Student: The target is a beta-lactamase hydrolase domain-containing protein from Rhodobacterales, and its only histidine stands out in a loop at the binding site. The design is a 93-residue helical minibinder.

Target sequence: MDIKTITDTYAVSAQIEPNDVQALVDAGFTTVICNRPDSEVPPALQAAEIKAAVEAAGLKFVINPVVHGQLTQDILDIQAREIETATGKCFAYCASGNRS

Starting binder: SSEELEREFLRKLNKLAKKRPASATKLGMIFTMMQEGLEEQRQAGGAHEEYYEAFYRNAIALAEALAERETNPEVKRLIEFLIELMKRKIRSQ

The two are predicted to dock like this:
């Protein structure tokens, strides 16, 4: 898992797997944002599967998908609000890091 | 150079994040999306020109809309820096 730090409270990466969640806990992340539409991923990595692992570890999971270069004001607002209200750091993931 | 400008933008973005995390997040998302679209197109040998042109235009238009609504001069200047940086990167592609 290759994390790109954007700010002191916000980092991004490509697709994660359920086993990656413990590293996010250890690094102080409290919210995981999925910017990836399910249509881009195999079933084992779809939002519901990652959500289950994230929430089992006690972290918040947010779905805010960015479809093929369609970044909107609503998507920006949701992302910003989650970062503003998180108790710790926010982590967002997308496909190859294209939309986070 | 383009790399020097990018490092300066990211330095200013991190400083802004301490005072205005919502604004910094929005700019960070636009920057990251643009940078990764450019890399994808480069890896594809410059293919899919129409798709990537729309992609870049969307990112720039969103930043321009943020700048028009922004009332804080420091934030507005950083949005304008991002817009110029993105335009330079697209031109040098």
């Amino acid at each position: 898992m290759d994390i790109k730090t954007i700010t002191d409270t916000y980092a991004v990466s490509a697709q994660i797997e359920p086993n990656d969640v413990q590293a996010l806990v250890d690094a102080g992340f409290t919210t995981v944002i999925c910017n990836r539409p399910d249509s881009e991923v195999p079933p084992a990595l779809q939002a519901a599967e990652i959500k289950a692992a994230v929430e089992a570890a006690g972290l918040k999971f947010v779905i805010n998908p960015v479809v093929h270069g369609q970044l909107t004001q609503d998507i920006l607002d949701i992302q910003a609000r989650e970062i503003e209200t998180a108790t710790g750091k926010c982590f967002a993931y997308c496909a190859s890091g294209n939309r986070s | 150079s383009s790399e020097e400008l990018e490092r300066e933008f990211l330095r200013k973005l991190n400083k802004l994040a301490k005072k205005r995390p919502a604004s910094a997040t929005k700019l960070g998302m636009i920057f990251t999306m643009m940078q990764e679209g450019l890399e994808e197109q480069r890896q594809a040998g410059g293919a899919h020109e129409e798709y990537y042109e729309a992609f870049y235009r969307n990112a720039i238009a969103l930043a321009e809309a943020l700048a028009e609504r922004e009332t804080n001069p420091e934030v507005k200047r950083l949005i304008e820096f991002l817009i110029e940086l993105m335009k330079r990167k697209i031109r040098s592609q």

Tutor: That is His68, and the binder's third helix rests against it, while the second lies along the target helix bearing Leu76. Every structure and outcome here comes from computational prediction, with no assay behind it. Each trial alters the binder, and only an improvement replaces the current lead.

Student: The first trial is tyrosine 56 to asparagine, in the third helix, where the tyrosine has no lasting target contact. Is that favourable or unfavourable for predicted binding?

Tutor: Favourable, by prediction, so it becomes the current lead. Asparagine makes no lasting contact either. Binder Glu40 gains a salt bridge to target Arg99, but any effect is presumably indirect.

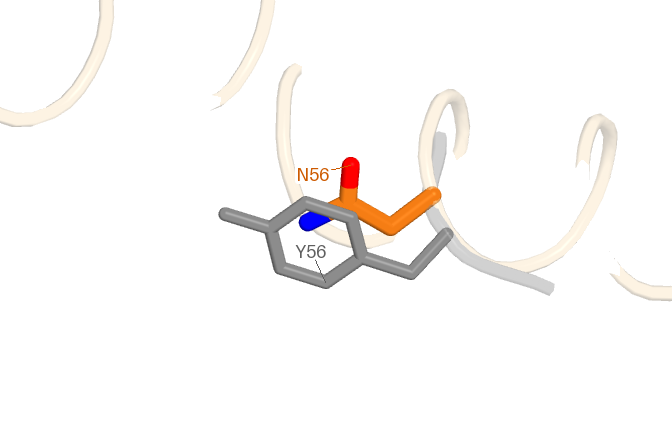
Tyrosine 56 to asparagine, with the old side chain gray, the new one orange, and no target residue (blue in other close-ups) near enough to draw. These views use one predicted model apiece and draw its polar contacts as dashes; the text counts only contacts that most of the models share.

Student: Binder Tyr51, in the same helix, rests against target His68. Which way does tyrosine 51 to histidine shift modelled affinity?

Tutor: Downward; predicted affinity drops. Histidine only grazes His68, and the Arg99 bridge goes. The larger ring probably covers His68 better.

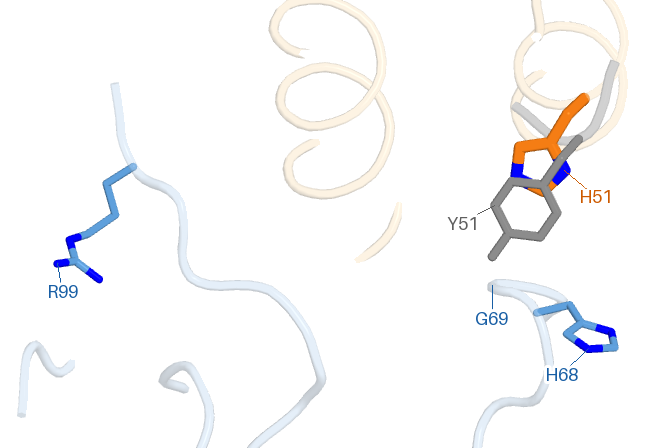
Tyrosine 51 to histidine, with target His68, Gly69 and Arg99.

Student: In the first helix, Asn14 touches target Thr7 and hydrogen-bonds to Asp8, backbone included. Is asparagine 14 to glutamine expected to compromise binding?

Tutor: No, predicted binding is intact. Glutamine keeps the Thr7 contact and the backbone bond, so either amide seems to serve. The Arg99 bridge disappears without evident cost.

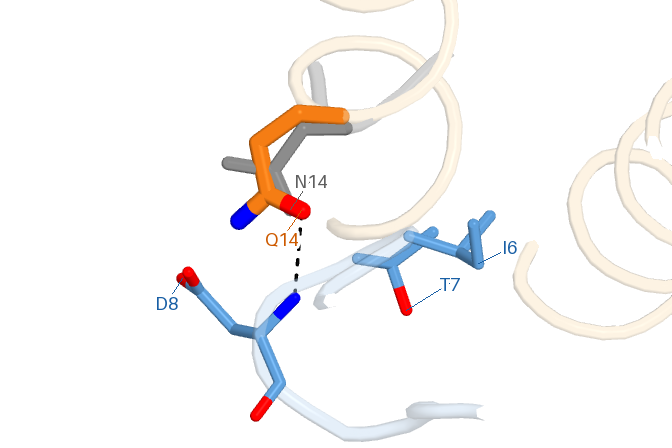
Asparagine 14 to glutamine, with target Ile6, Thr7 and Asp8.

Student: Ala22, early in the second helix, touches target Glu84. Does alanine 22 to asparagine damage predicted binding?

Tutor: It doesn't; modelled binding is stable. Asparagine hydrogen-bonds to Glu84, but such a bond may gain little over bonding to water.

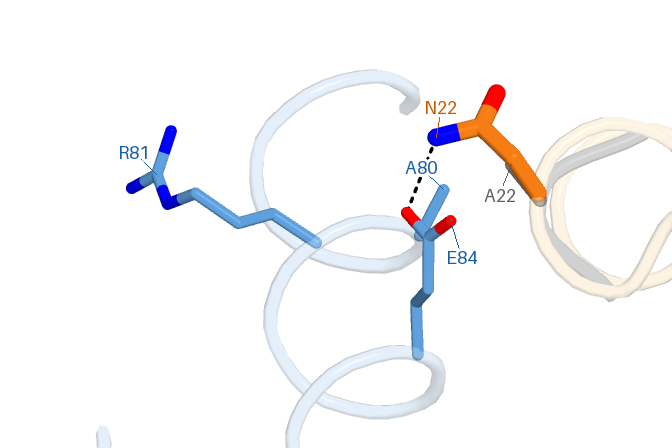
Alanine 22 to asparagine, with target Ala80, Arg81 and Glu84.

Student: Further along that helix, Glu40 forms the bridge to target Arg99. Would glutamate 40 to aspartate be expected to raise or lower binding?

Tutor: It is predicted to lower it. Aspartate keeps the charge but hardly reaches Arg99. It is also a poorer helix former, which may contribute.

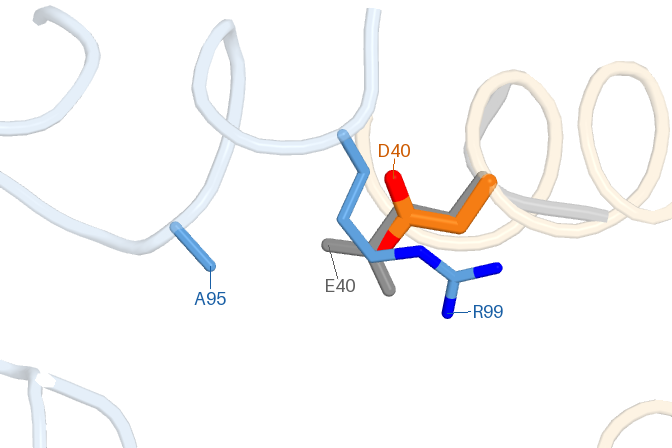
Glutamate 40 to aspartate, with target Ala95 and Arg99.

Student: Are glutamate 40 to proline and tyrosine 51 to leucine favourable together? The original residues meet target Arg99 and His68, respectively.

Tutor: Unfavourable, the prediction says. Neither new residue holds a target contact. Proline may distort the helix and leucine lacks the ring, but their effects cannot be separated.

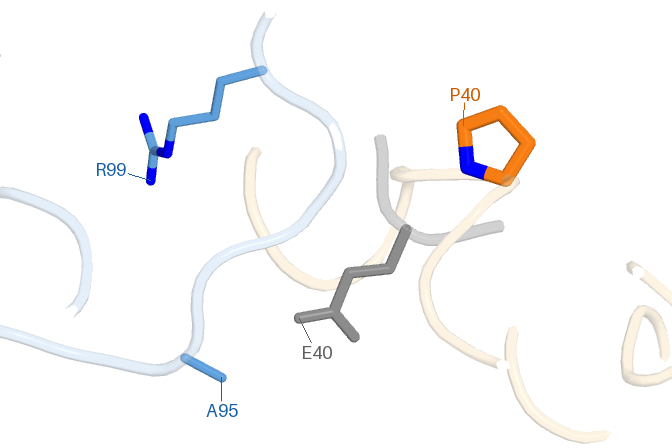
Glutamate 40 to proline, with target Ala95 and Arg99.

Student: In the second helix, Thr32 touches target Ile6, while Glu36 meets Cys94 and Asn98, bonds to the Ser96 backbone and pairs with Arg99. Where do threonine 32 to isoleucine and glutamate 36 to lysine move predicted affinity?

Tutor: Sharply downward, as modelled. Isoleucine adds contacts with target Lys4 and Val12, but lysine retains only Cys94. A positive charge near Arg99 is a plausible liability, though this pair cannot establish that.

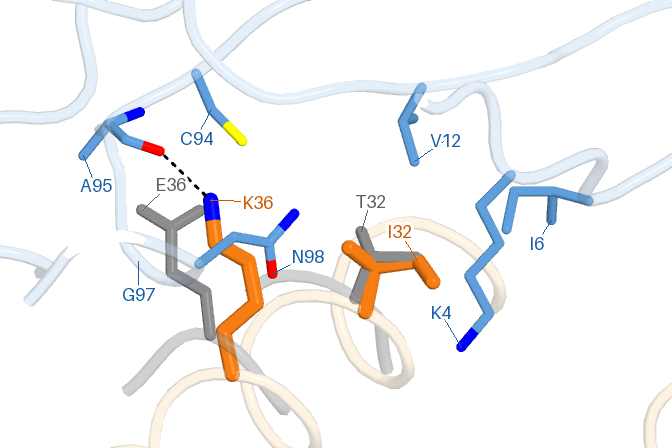
Threonine 32 to isoleucine and glutamate 36 to lysine, with target Lys4, Ile6, Val12, Cys94, Ala95, Gly97 and Asn98.

Student: Thr25, also in the second helix, lies against target Gln79, Ala80 and Ile83. Does threonine 25 to isoleucine compromise modelled binding?

Tutor: It doesn't; it is predicted to strengthen it, and is carried into the current lead. Isoleucine keeps those neighbours and reaches target Tyr10. Trading a hydroxyl for more hydrocarbon probably suits this largely nonpolar patch, even though the Arg99 bridge is lost.

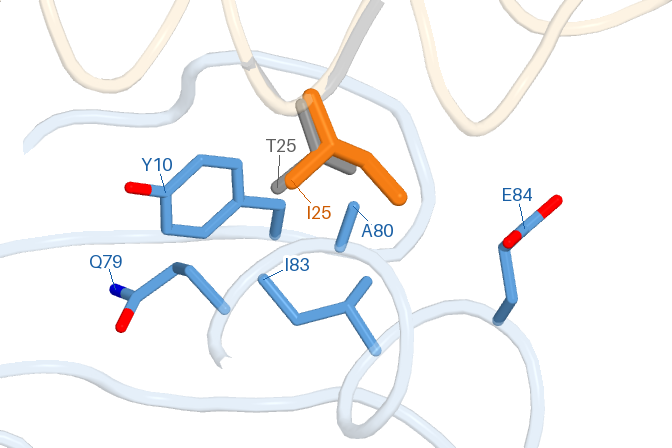
Threonine 25 to isoleucine, with target Tyr10, Gln79, Ala80, Ile83 and Glu84.

Student: Binder Glu40 now only brushes target Ala95, Ser96 and Gly97. Is glutamate 40 to valine predicted to damage binding?

Tutor: It isn't; computed binding holds steady. Valine just grazes Ser96. With the bridge already absent, there is apparently little to lose.

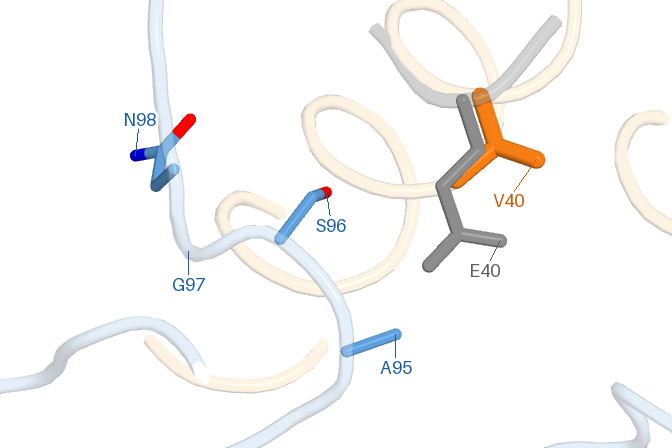
Glutamate 40 to valine, with target Ala95, Ser96, Gly97 and Asn98.

Student: Leu38, in the second helix, has no lasting target contact. Would leucine 38 to lysine be expected to raise or lower binding?

Tutor: Lower it greatly, according to the prediction. Lysine has no lasting contact either, yet distant binder Lys18 loses its salt bridge to target Asp8. The local contacts offer no explanation; perhaps the leucine supports the binder's own fold.

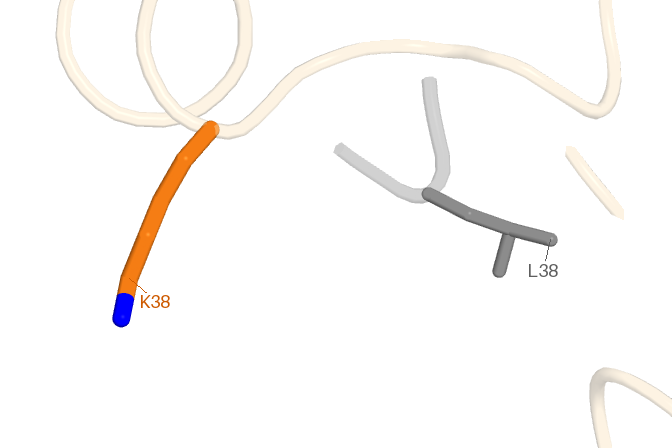
Leucine 38 to lysine, with the old binder laid onto the new pose and no target residue near enough to draw.

Student: In that helix, Lys26 touches target Leu76 and Ala80 and forms a salt bridge with Asp77. Met29 nestles among Leu71, Ile75, Leu76 and Gln79. Are lysine 26 to leucine and methionine 29 to isoleucine favourable?

Tutor: Strongly unfavourable, as computed. Leucine keeps only Leu76, and isoleucine exchanges Leu71 and Ile75 for Ala80 and Ile83. The first helix also loses contacts with target Thr7 and Asp8. The missing charge, the branched side chain's different fit, or both could be responsible.

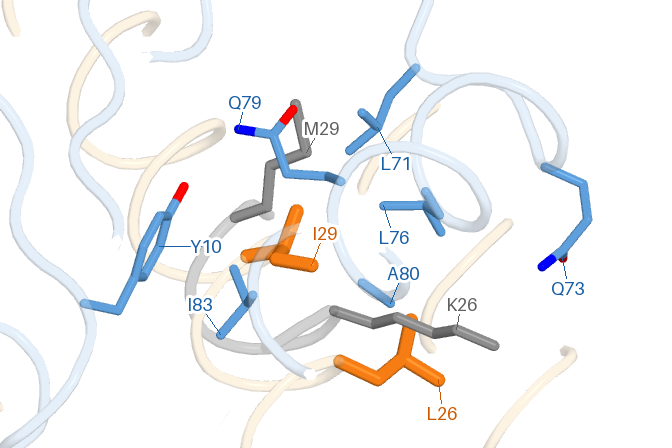
Lysine 26 to leucine and methionine 29 to isoleucine, with target Tyr10, Leu71, Gln73, Leu76, Gln79, Ala80 and Ile83.

Student: Binder Thr32 now sits against target Ile6 and Val12. Which way does threonine 32 to valine shift computed affinity?

Tutor: Neither way; predicted affinity is about unchanged. Valine has a similar shape and keeps both contacts, so the hydroxyl seems dispensable.

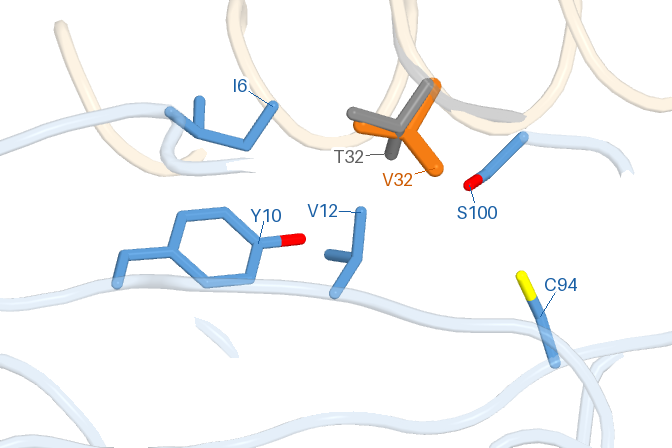
Threonine 32 to valine, with target Ile6, Tyr10, Val12, Cys94 and Ser100.

Student: Binder Ala22 now hydrogen-bonds to target Glu84 through its backbone. Is alanine 22 to arginine expected to compromise binding?

Tutor: No, modelled binding stays about the same. Arginine touches target Ala80 and Arg81 and forms a salt bridge with Glu84. As with asparagine, a polar contact here seems to add little.

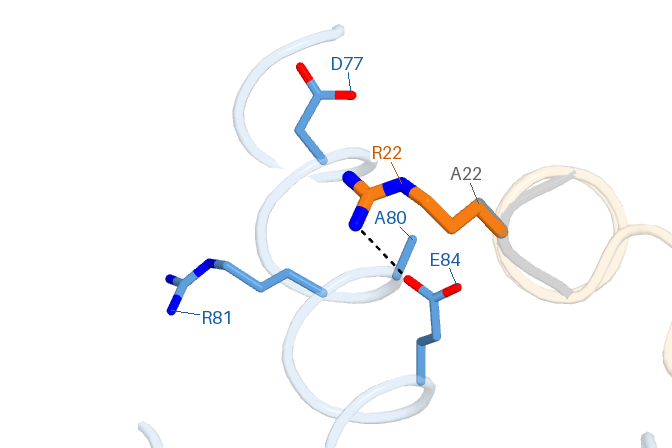
Alanine 22 to arginine, with target Asp77, Ala80, Arg81 and Glu84.

Student: Binder Glu36 now rests only on target Cys94. Does glutamate 36 to arginine damage modelled binding?

Tutor: It does; predicted binding suffers. Arginine still touches Cys94, so contacts alone don't explain it. Together with the lysine trial, it suggests that positive charge is unwelcome here, perhaps because of target Lys4 and Arg99.

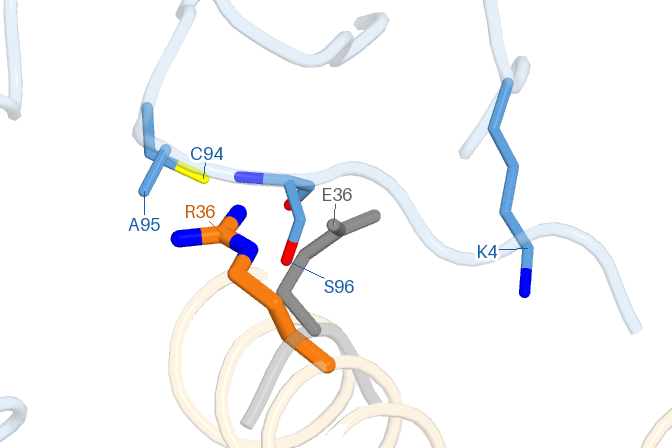
Glutamate 36 to arginine, with target Lys4, Cys94, Ala95 and Ser96.

Student: Binder Ile25 contacts target Tyr10, Gln79, Ala80 and Ile83, and Arg69, in the third helix, hydrogen-bonds to target Gln73. Would isoleucine 25 to arginine with arginine 69 to histidine be expected to raise or lower binding?

Tutor: The pair is predicted to lower it substantially. Arg25 keeps only Tyr10 and Ile83, and His69 loses the bond. A charge in a nonpolar patch and a shorter reach to Gln73 could each be costly.

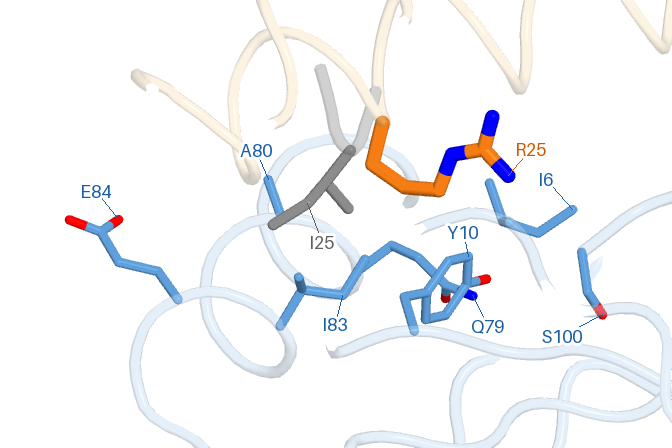
Isoleucine 25 to arginine, with target Ile6, Tyr10, Gln79, Ala80, Ile83, Glu84 and Ser100.

Student: Leu13, in the first helix, skims target Ile6 and Thr7. Leu62, in the third, touches Leu71, Thr72 and Leu76. Are leucine 13 to isoleucine and leucine 62 to isoleucine favourable or unfavourable?

Tutor: Neither; the pair looks neutral in the prediction. Ile13 remains marginal and Ile62 loses Leu76, while binder Asn58 gains a hydrogen bond to target Gln70. These small changes may balance out.

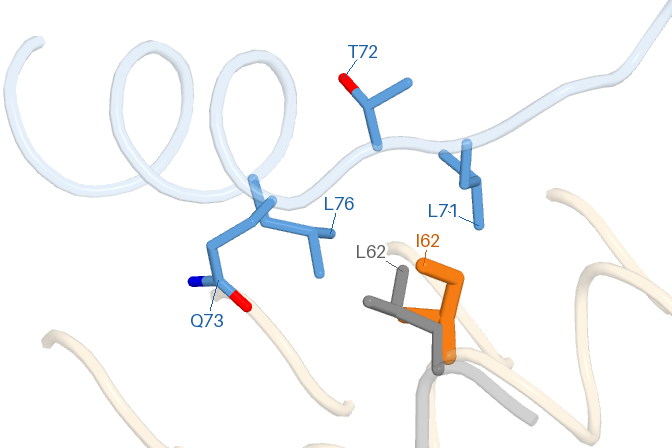
Leucine 62 to isoleucine, with target Leu71, Thr72, Gln73 and Leu76.

Student: Binder Ile25 lies by target Tyr10 and Ile83, and Met29 by Leu71, Ile75 and Leu76. Where do isoleucine 25 to glutamine and methionine 29 to tyrosine send modelled affinity?

Tutor: Far downward, by prediction. The binder is no longer placed with any confidence, so new contacts cannot be read. Added polarity at 25 or bulk at 29 might disrupt the nonpolar packing.

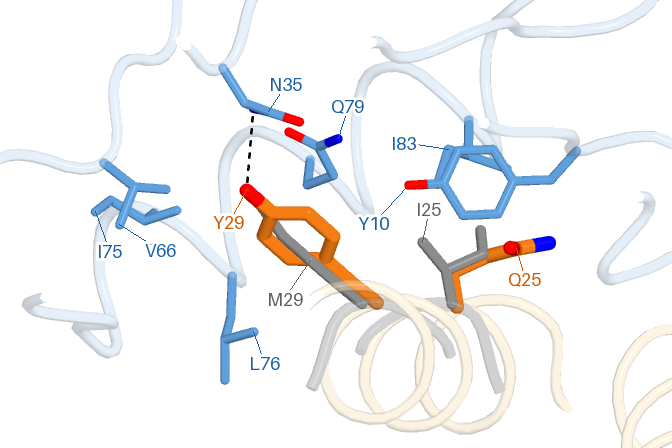
Isoleucine 25 to glutamine and methionine 29 to tyrosine, with target Tyr10, Asn35, Val66, Ile75, Leu76, Gln79 and Ile83.

Student: Binder Asn14 meets target Thr7 and Asp8, and Leu62 lies against Leu71, Thr72 and Leu76. Does asparagine 14 to glutamine with leucine 62 to glutamine compromise predicted binding?

Tutor: It doesn't; modelled binding strengthens, and both substitutions enter the current lead. Gln14 touches Thr7 and bonds to the Ile6 backbone. Gln62 gives up Leu76 but hydrogen-bonds to Gln73 and to the backbones of Leu71 and Gln73, plausibly satisfying polar groups that leucine cannot. Gln14 alone was neutral in an earlier lead, which hints at Gln62, but Gln62 is never tested alone.

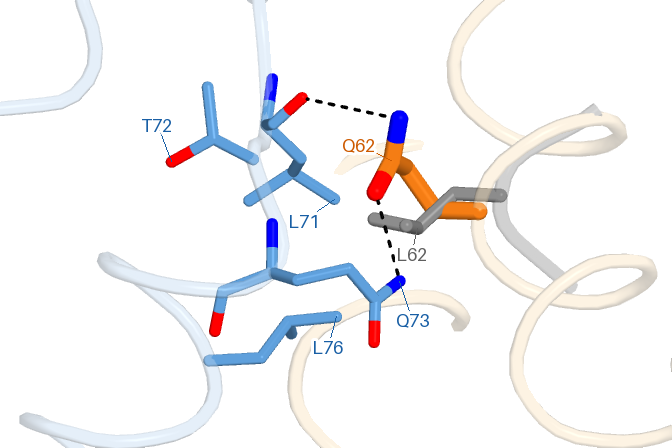
Leucine 62 to glutamine, with target Leu71, Thr72, Gln73 and Leu76.

Student: Which design is best overall?

Tutor: That last one, which carries Gln14, Ile25, Asn56 and Gln62. It has a confidently modelled interface and is predicted to bind far better than the start.

Final binder: SSEELEREFLRKLQKLAKKRPASAIKLGMIFTMMQEGLEEQRQAGGAHEEYYEAFNRNAIAQAEALAERETNPEVKRLIEFLIELMKRKIRSQ

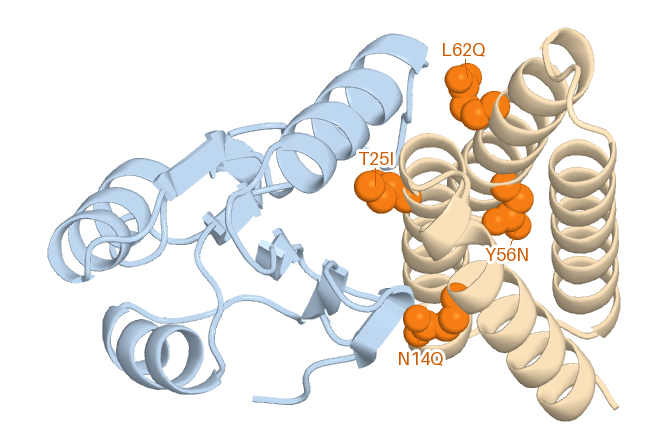
The whole final complex, with the target pale blue, the binder pale orange and the side chains that differ from the start as orange spheres.

Student: So what does this target want from a binder?

Tutor: The predictions favour a nonpolar face on the second helix: Ile25 against target Tyr10 and Ile83, and Met29, Ile30 and Met33 around target Leu71 and Leu76. Beside it, binder Lys26 pairs with target Asp77, although it and Met29 are only tested in paired substitutions.

On the third helix, they favour tyrosine at 51 against target His68, asparagine over tyrosine at 56, and polar partners for target Leu71's backbone and Gln73, supplied by Asn58, Gln62 and Arg69. Binder positions 14, 22 and 32 tolerate the single substitutions tried. The predictions disfavour positive charge at 36, lysine at 38 and aspartate at 40, as well as the combinations that put a charged or polar side chain at 25.